User: The target is a DUF1284 domain-containing protein from Lichenihabitans, possibly a single domain of it: MIALRAHHLLCMLTFVGRGYSASFVQNLAGIVARIDEGESIEIVDGPDDICAPLLTDPDAHCRLTRVRSRDIAASEALDAELGIDARAGSRFSVPPALLMRLRSRFQASSIRGACAGCEWAALCTDVASENFIQSKLQGSGQSAA

The starting 67-residue minibinder is: SFSAEEVEFIQRRLRRNGIPEEAFSEYLRENWRRFRREFPGFSTKSILMMVLMAFAEENGYELVFEF

Predicted structure:
Amino acid sequence: MIALRAHHLLCMLTFVGRGYSASFVQNLAGIVARIDEGESIEIVDGPDDICAPLLTDPDAHCRLTRVRSRDIAASEALDAELGIDARAGSRFSVPPALLMRLRSRFQASSIRGACAGCEWAALCTDVASENFIQSKLQGSGQSAA
Amino acid sequence: SFSAEEVEFIQRRLRRNGIPEEAFSEYLRENWRRFRREFPGFSTKSILMMVLMAFAEENGYELVFEF
């Protein structure tokens, strides 16, 4: 079971294998591979498994009110646009069909309210504009040897 | 060549993270064409961000960004 806050569900759609640090990248790449293999996600309202390498700082940004507001925006958009319950405590997997629906809405910017003010927003837009071909989340497990 | 805005974008991030401008500039010159070829549809700012992240990973920096 992967613990994931709601707006990180959106961020992983555009993960390109780069990030804050080597340890962050390795952790997120492992999480993406587990999701690709069908492992279930539990939505949480605090620091999640993606945040784990960053939590050595007691002032970690994962605990900020602004980050929680991103989770609320993501959860509301997923419900409104896709009928997905992404509130804290919800559990599901991300099969290829759901991944395609998420990416379609992401590309159309209909679920990106959570991205407002994010330093990564332009990069994520570019990944989506190239139809996610650079993304590490494949939705099929076909990247496994 | 980079616009003044693009230069400001990357220099602010170098200062925030304590990354020496000369070391990053050398890395950027050595790797720019490779990133541009790998990500041909990406904006210059997106490529600069990706080069910065690759530099940080290779040199053991942990990047900090504004909330």

Where do they meet?

Advisor: The binder's third helix lies against target Arg18, Trp120, Leu123 and Asp126, and its tail runs past the target loop carrying Tyr20. All structures and binding outcomes here are predictions, with no affinity measurements behind them.

User: What does Met49Gln do in the binder?

Advisor: Predicted affinity is essentially unchanged. In helix 3, methionine only grazes target Glu119. Glutamine hydrogen-bonds to that residue's backbone and meets target Trp120, without evident benefit, so methionine stays.

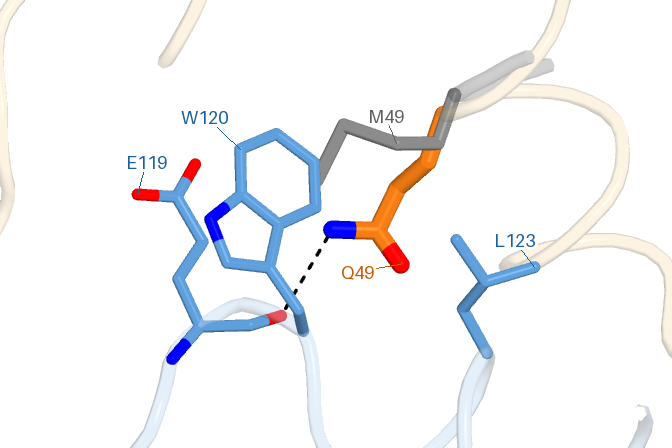
Met49Gln near target Glu119, Trp120 and Leu123, with the old side chain gray, the new orange and target residues blue. Throughout, dashed lines are the polar contacts of just the one model drawn; the description keeps to bonds found in a majority of the models.

User: And Phe65Gly?

Advisor: Predicted affinity increases, making this the current lead. Glycine gives up the tail phenylalanine's packing against target Tyr20, Glu119 and Trp120, but binder Glu66 no longer sits near the like-charged Glu119. Glycine's flexibility may let the tail settle more favorably.

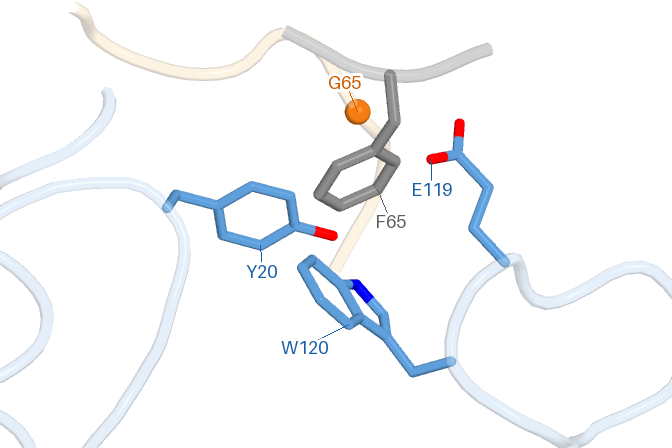
Phe65Gly beside target Tyr20, Glu119 and Trp120.

User: What about Leu63Ala?

Advisor: This mutant is predicted to bind more weakly and is dropped. The tail keeps its backbone hydrogen bond to target Tyr20, but alanine loses leucine's hydrophobic packing against that residue, the likely cost.

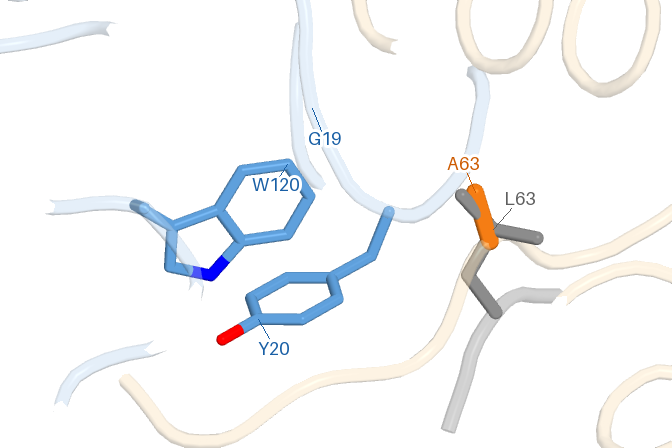
Leu63Ala with target Gly19, Tyr20 and Trp120.

User: How does Tyr61His fare?

Advisor: Predicted affinity holds steady, so tyrosine remains. Either ring in this binder loop only brushes target Tyr20, with histidine also skimming Ser21.

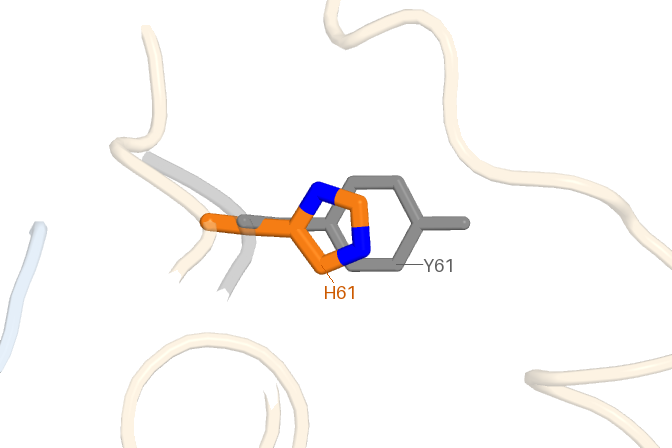
Tyr61His, with no target residue near enough to draw.

User: And Glu62Lys?

Advisor: There is no appreciable change in predicted affinity, and the current lead stands. Both side chains rest against target Ser21, suggesting that the sign of the charge matters little at this loop position.

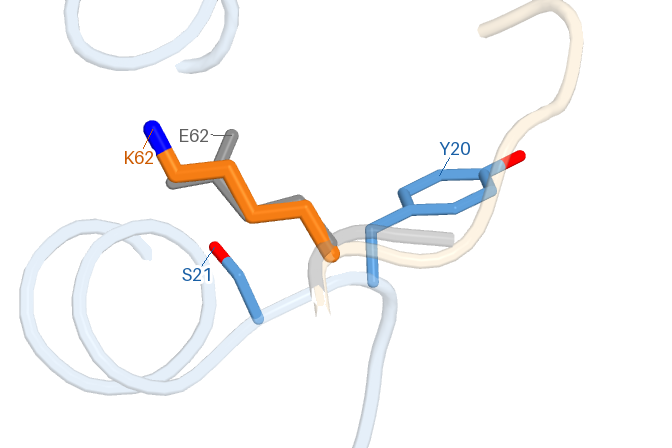
Glu62Lys next to target Tyr20 and Ser21.

User: What happens with Ser46Leu plus Phe67Val?

Advisor: Predicted affinity decreases sharply, and the pair is rejected. In the current lead, Ser46 of helix 3 hydrogen-bonds to target Asp126 and the backbone of Ala122 and Leu123. The binder's terminal Phe67 nestles among target His8, Cys11, Tyr20, Phe24 and Ile50. The mutant has no reliable modelled placement, and either mutation could be responsible.

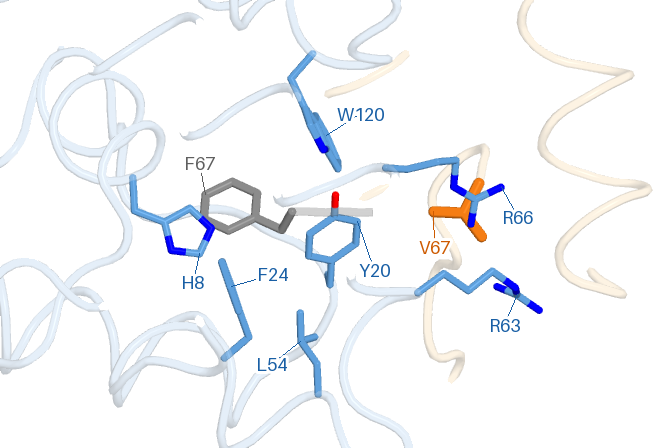
Phe67Val overlaid on the current lead's pose, with target residues including His8, Tyr20 and Phe24.

User: And Phe39Trp with Glu66Asp?

Advisor: The mutant is predicted to bind more tightly and becomes the current lead. The larger ring in the binder's middle loop keeps target Gln134 and also reaches Val16. Asp66 retains salt bridges to target Arg66 and Arg70, meets target His61, and trades a backbone hydrogen bond with Tyr20 for one with Arg70. Binder Arg34 also leaves the like-charged target Arg18. Neither mutation can be credited alone.

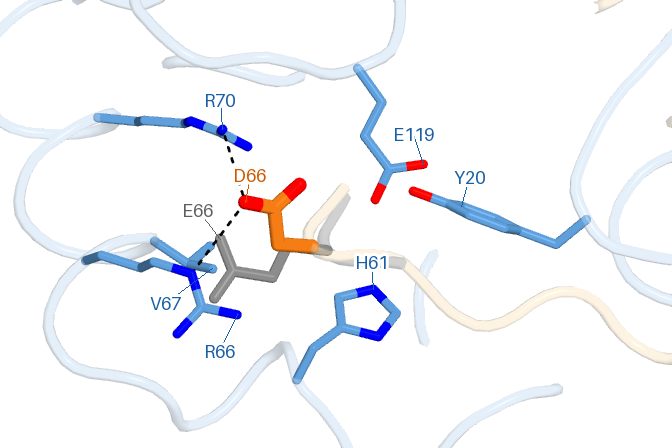
Glu66Asp among target residues including His61, Arg66 and Arg70.

User: What does Ser46Met do?

Advisor: It brings a large decrease in predicted affinity, so serine stays. Methionine touches target Ala122, Leu123 and Asp126 but makes none of serine's hydrogen bonds. This spot seems to need a small polar group.

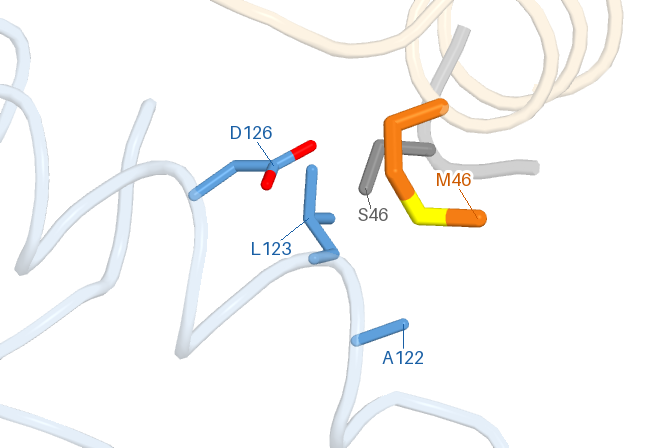
Ser46Met against target Ala122, Leu123 and Asp126.

User: How about Phe42Leu?

Advisor: Predicted affinity stays about level, and phenylalanine is kept. In the middle loop, its ring covers target Leu123, Asp126, Val127 and Glu130, while leucine reaches only Asp126. Binder Ser46 also loses its bonds to the target backbone. The contacts don't explain why this is tolerated.

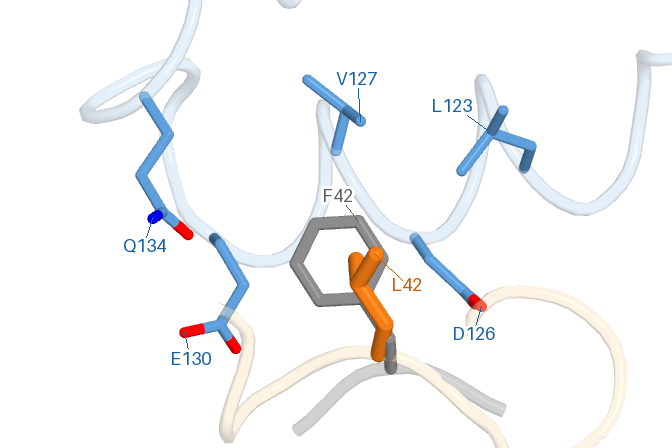
Phe42Leu with target Leu123, Asp126, Val127, Glu130 and Gln134.

User: And Trp39Tyr together with Leu63Ile?

Advisor: Weaker binding is predicted, so neither is adopted. Tyrosine keeps target Gln134 but loses Val16, while isoleucine preserves the Tyr20 contacts and adds target Trp120. The smaller ring or isoleucine's branching might be the cost, but the pair doesn't separate them.

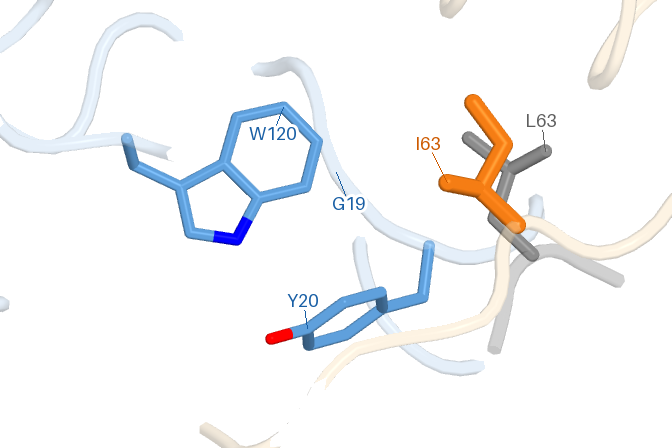
Leu63Ile beside target Gly19, Tyr20 and Trp120.

User: What about Ser46Ile with Phe67Leu?

Advisor: This mutant is predicted to bind far more weakly and is discarded. Its position on the target is uncertain. Isoleucine lacks serine's hydroxyl for target Asp126, and leucine removes the ring beside target Phe24. Given Ser46Met, losing serine could be enough.

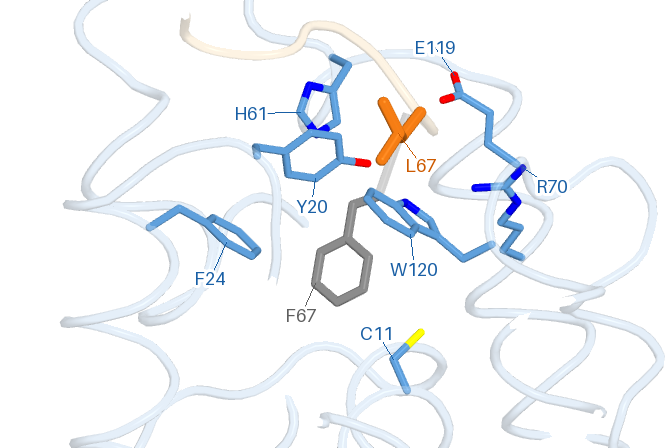
Phe67Leu superimposed on the current lead's pose, with target residues including Cys11, Tyr20 and Phe24.

User: And Glu38Tyr plus Glu62Gln?

Advisor: Predicted affinity increases, and both enter the current lead. Tyr38, in helix 2, keeps the backbone hydrogen bond to target Gln134, while Gln62 adds target Leu54 to its Ser21 contact. Either might help. Binder Ser46 loses its bonds to the target backbone, so those appear dispensable.

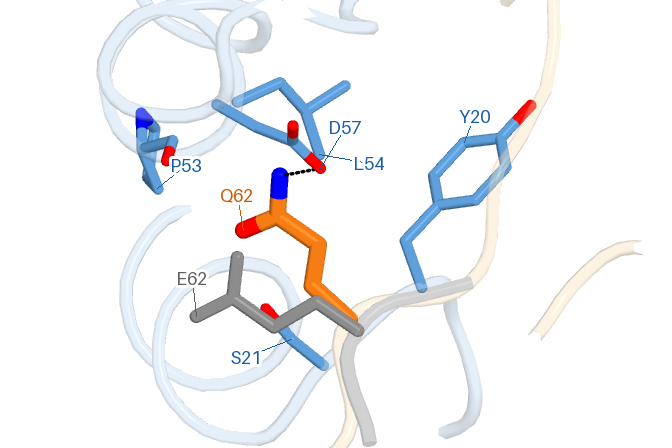
Glu62Gln near target Tyr20, Ser21, Pro53, Leu54 and Asp57.

User: What does Phe67Tyr do?

Advisor: Predicted affinity decreases, so phenylalanine remains. Tyrosine still touches target Tyr20 but loses His8, Cys11, Phe24, Ile50 and the backbone hydrogen bond. This largely hydrophobic pocket probably accommodates the added hydroxyl poorly.

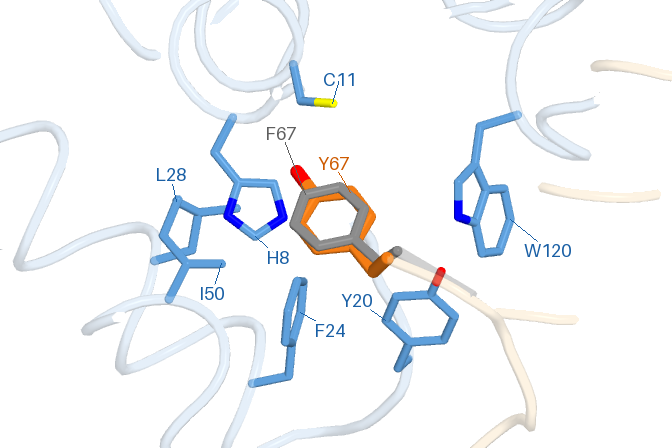
Phe67Tyr with target residues including His8, Cys11, Tyr20, Phe24 and Ile50.

User: And Met53Gly with Phe67Leu?

Advisor: The pair is predicted to bind more weakly and is set aside. Glycine forfeits methionine's packing against target Arg18, Gly19 and Trp120, and may loosen helix 3. Leucine keeps target His8, Tyr20 and Phe24 and gains Leu54, but misses Cys11 and Ile50. Either mutation could contribute.

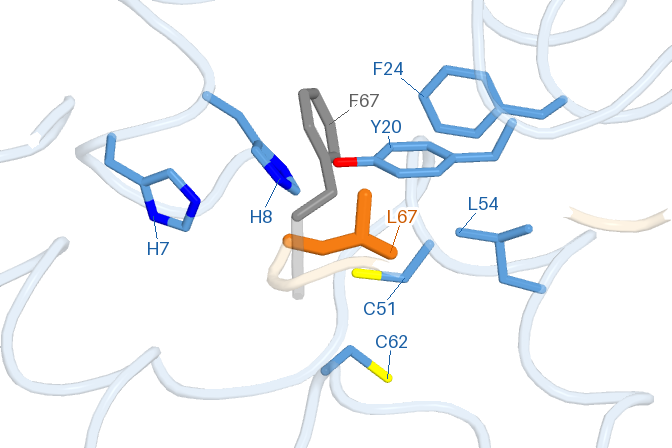
Phe67Leu among target residues including His7, His8, Tyr20, Phe24 and Leu54.

User: How does Met50Leu fare?

Advisor: Tighter binding is predicted, and it becomes the current lead. Leucine keeps target Arg18 and Leu123 but loses Val16, so the contacts alone don't explain the gain. A less flexible hydrophobic side chain that favors helices may suit this part of helix 3.

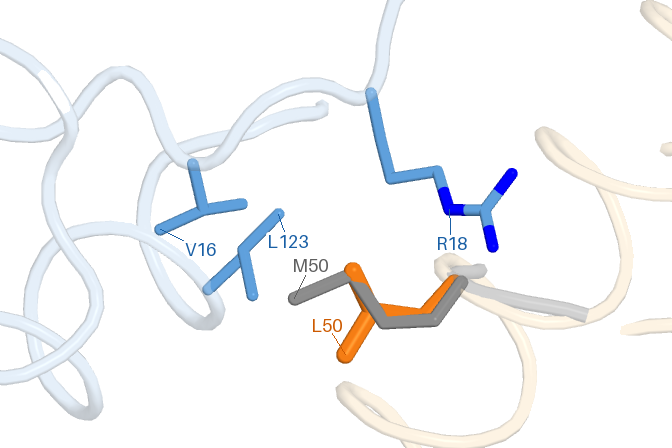
Met50Leu facing target Val16, Arg18 and Leu123.

User: What about Tyr38Arg with Glu57Asp?

Advisor: Predicted affinity decreases steeply, and both are rejected. Arg38 still hydrogen-bonds to target Gln134, but the shorter Asp57 in helix 3 loses glutamate's salt bridge to target Arg18 and hardly reaches Ala22. The broken bridge is a plausible cause, though it isn't tested alone.

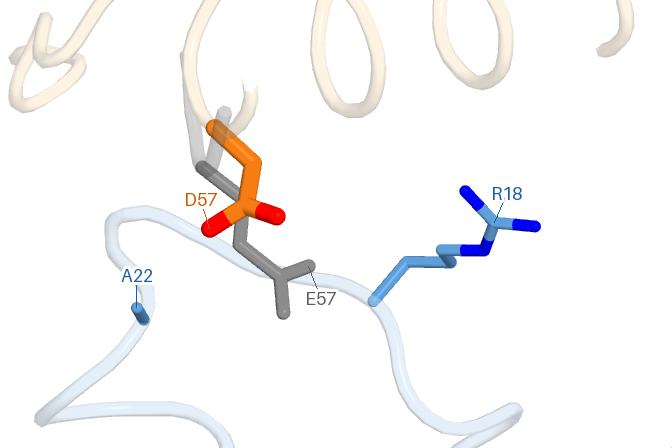
Glu57Asp near target Arg18 and Ala22.

User: And Leu63Trp?

Advisor: It is predicted to bind much more weakly, so leucine stays. Tryptophan retains the packing and backbone bond with target Tyr20, while neighboring binder Gln62 loses target Leu54. That hardly accounts for so large a drop, though the bulky ring may strain the tail.

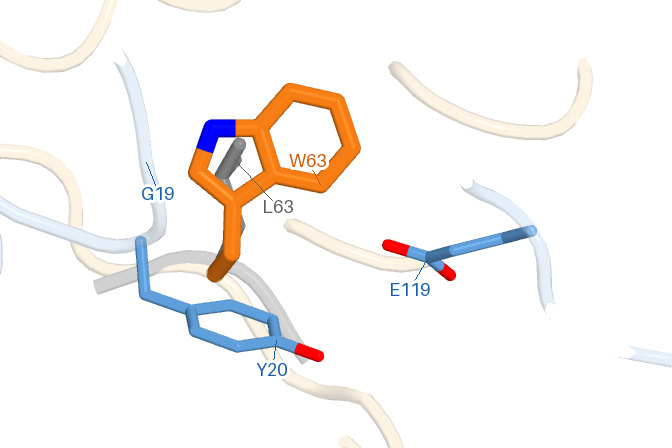
Leu63Trp alongside target Gly19, Tyr20 and Glu119.

User: What does Leu50Ala do?

Advisor: A large decrease in predicted affinity rules it out, and the mutant has no dependable modelled pose. Alanine is probably too short to fill the space leucine occupies against target Arg18 and Leu123.

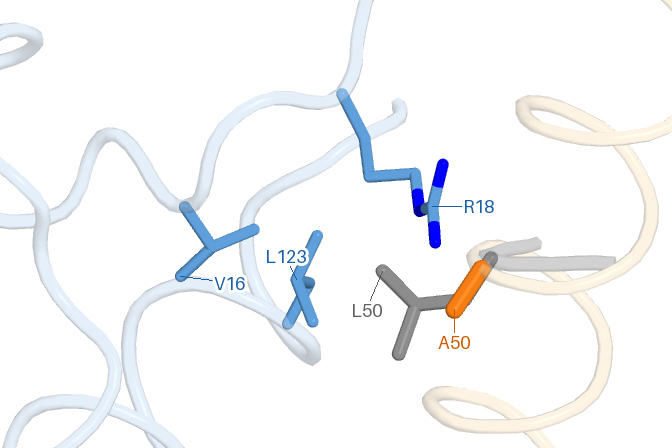
Leu50Ala with target Val16, Arg18 and Leu123.

User: Which design is best overall?

Advisor: The one carrying Glu38Tyr, Phe39Trp, Met50Leu, Glu62Gln, Phe65Gly and Glu66Asp. It has a confidently modelled interface and is predicted to bind far more tightly than the start: SFSAEEVEFIQRRLRRNGIPEEAFSEYLRENWRRFRRYWPGFSTKSILMLVLMAFAEENGYQLVGDF

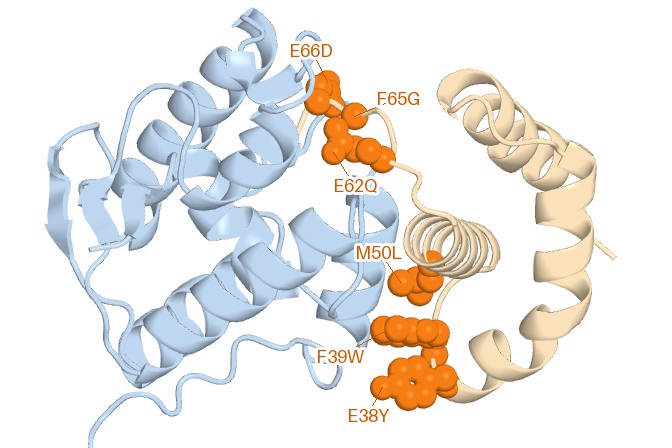
The final complex, target pale blue and binder pale orange, with side chains that differ from the start as orange spheres.

User: What does this target want from a binder?

Advisor: In helix 3, the predictions favor a small hydrogen-bonding serine at 46 facing target Asp126, and leucine at 50 against target Arg18 and Leu123. In the tail, they favor leucine at 63 on target Tyr20, flexible glycine at 65, and phenylalanine at 67 in the pocket around target Phe24.

With evidence only from paired mutations, they also favor binder Trp39 reaching target Val16, Met53 on target Trp120, Glu57 bridging to target Arg18, and Asp66 beside target Arg66 and Arg70. Binder positions 42, 49, 61 and 62 look more forgiving. The predictions argue against hydrophobic bulk at 46, alanine at 50, much smaller or larger side chains at 63, and a hydroxyl on the ring at 67.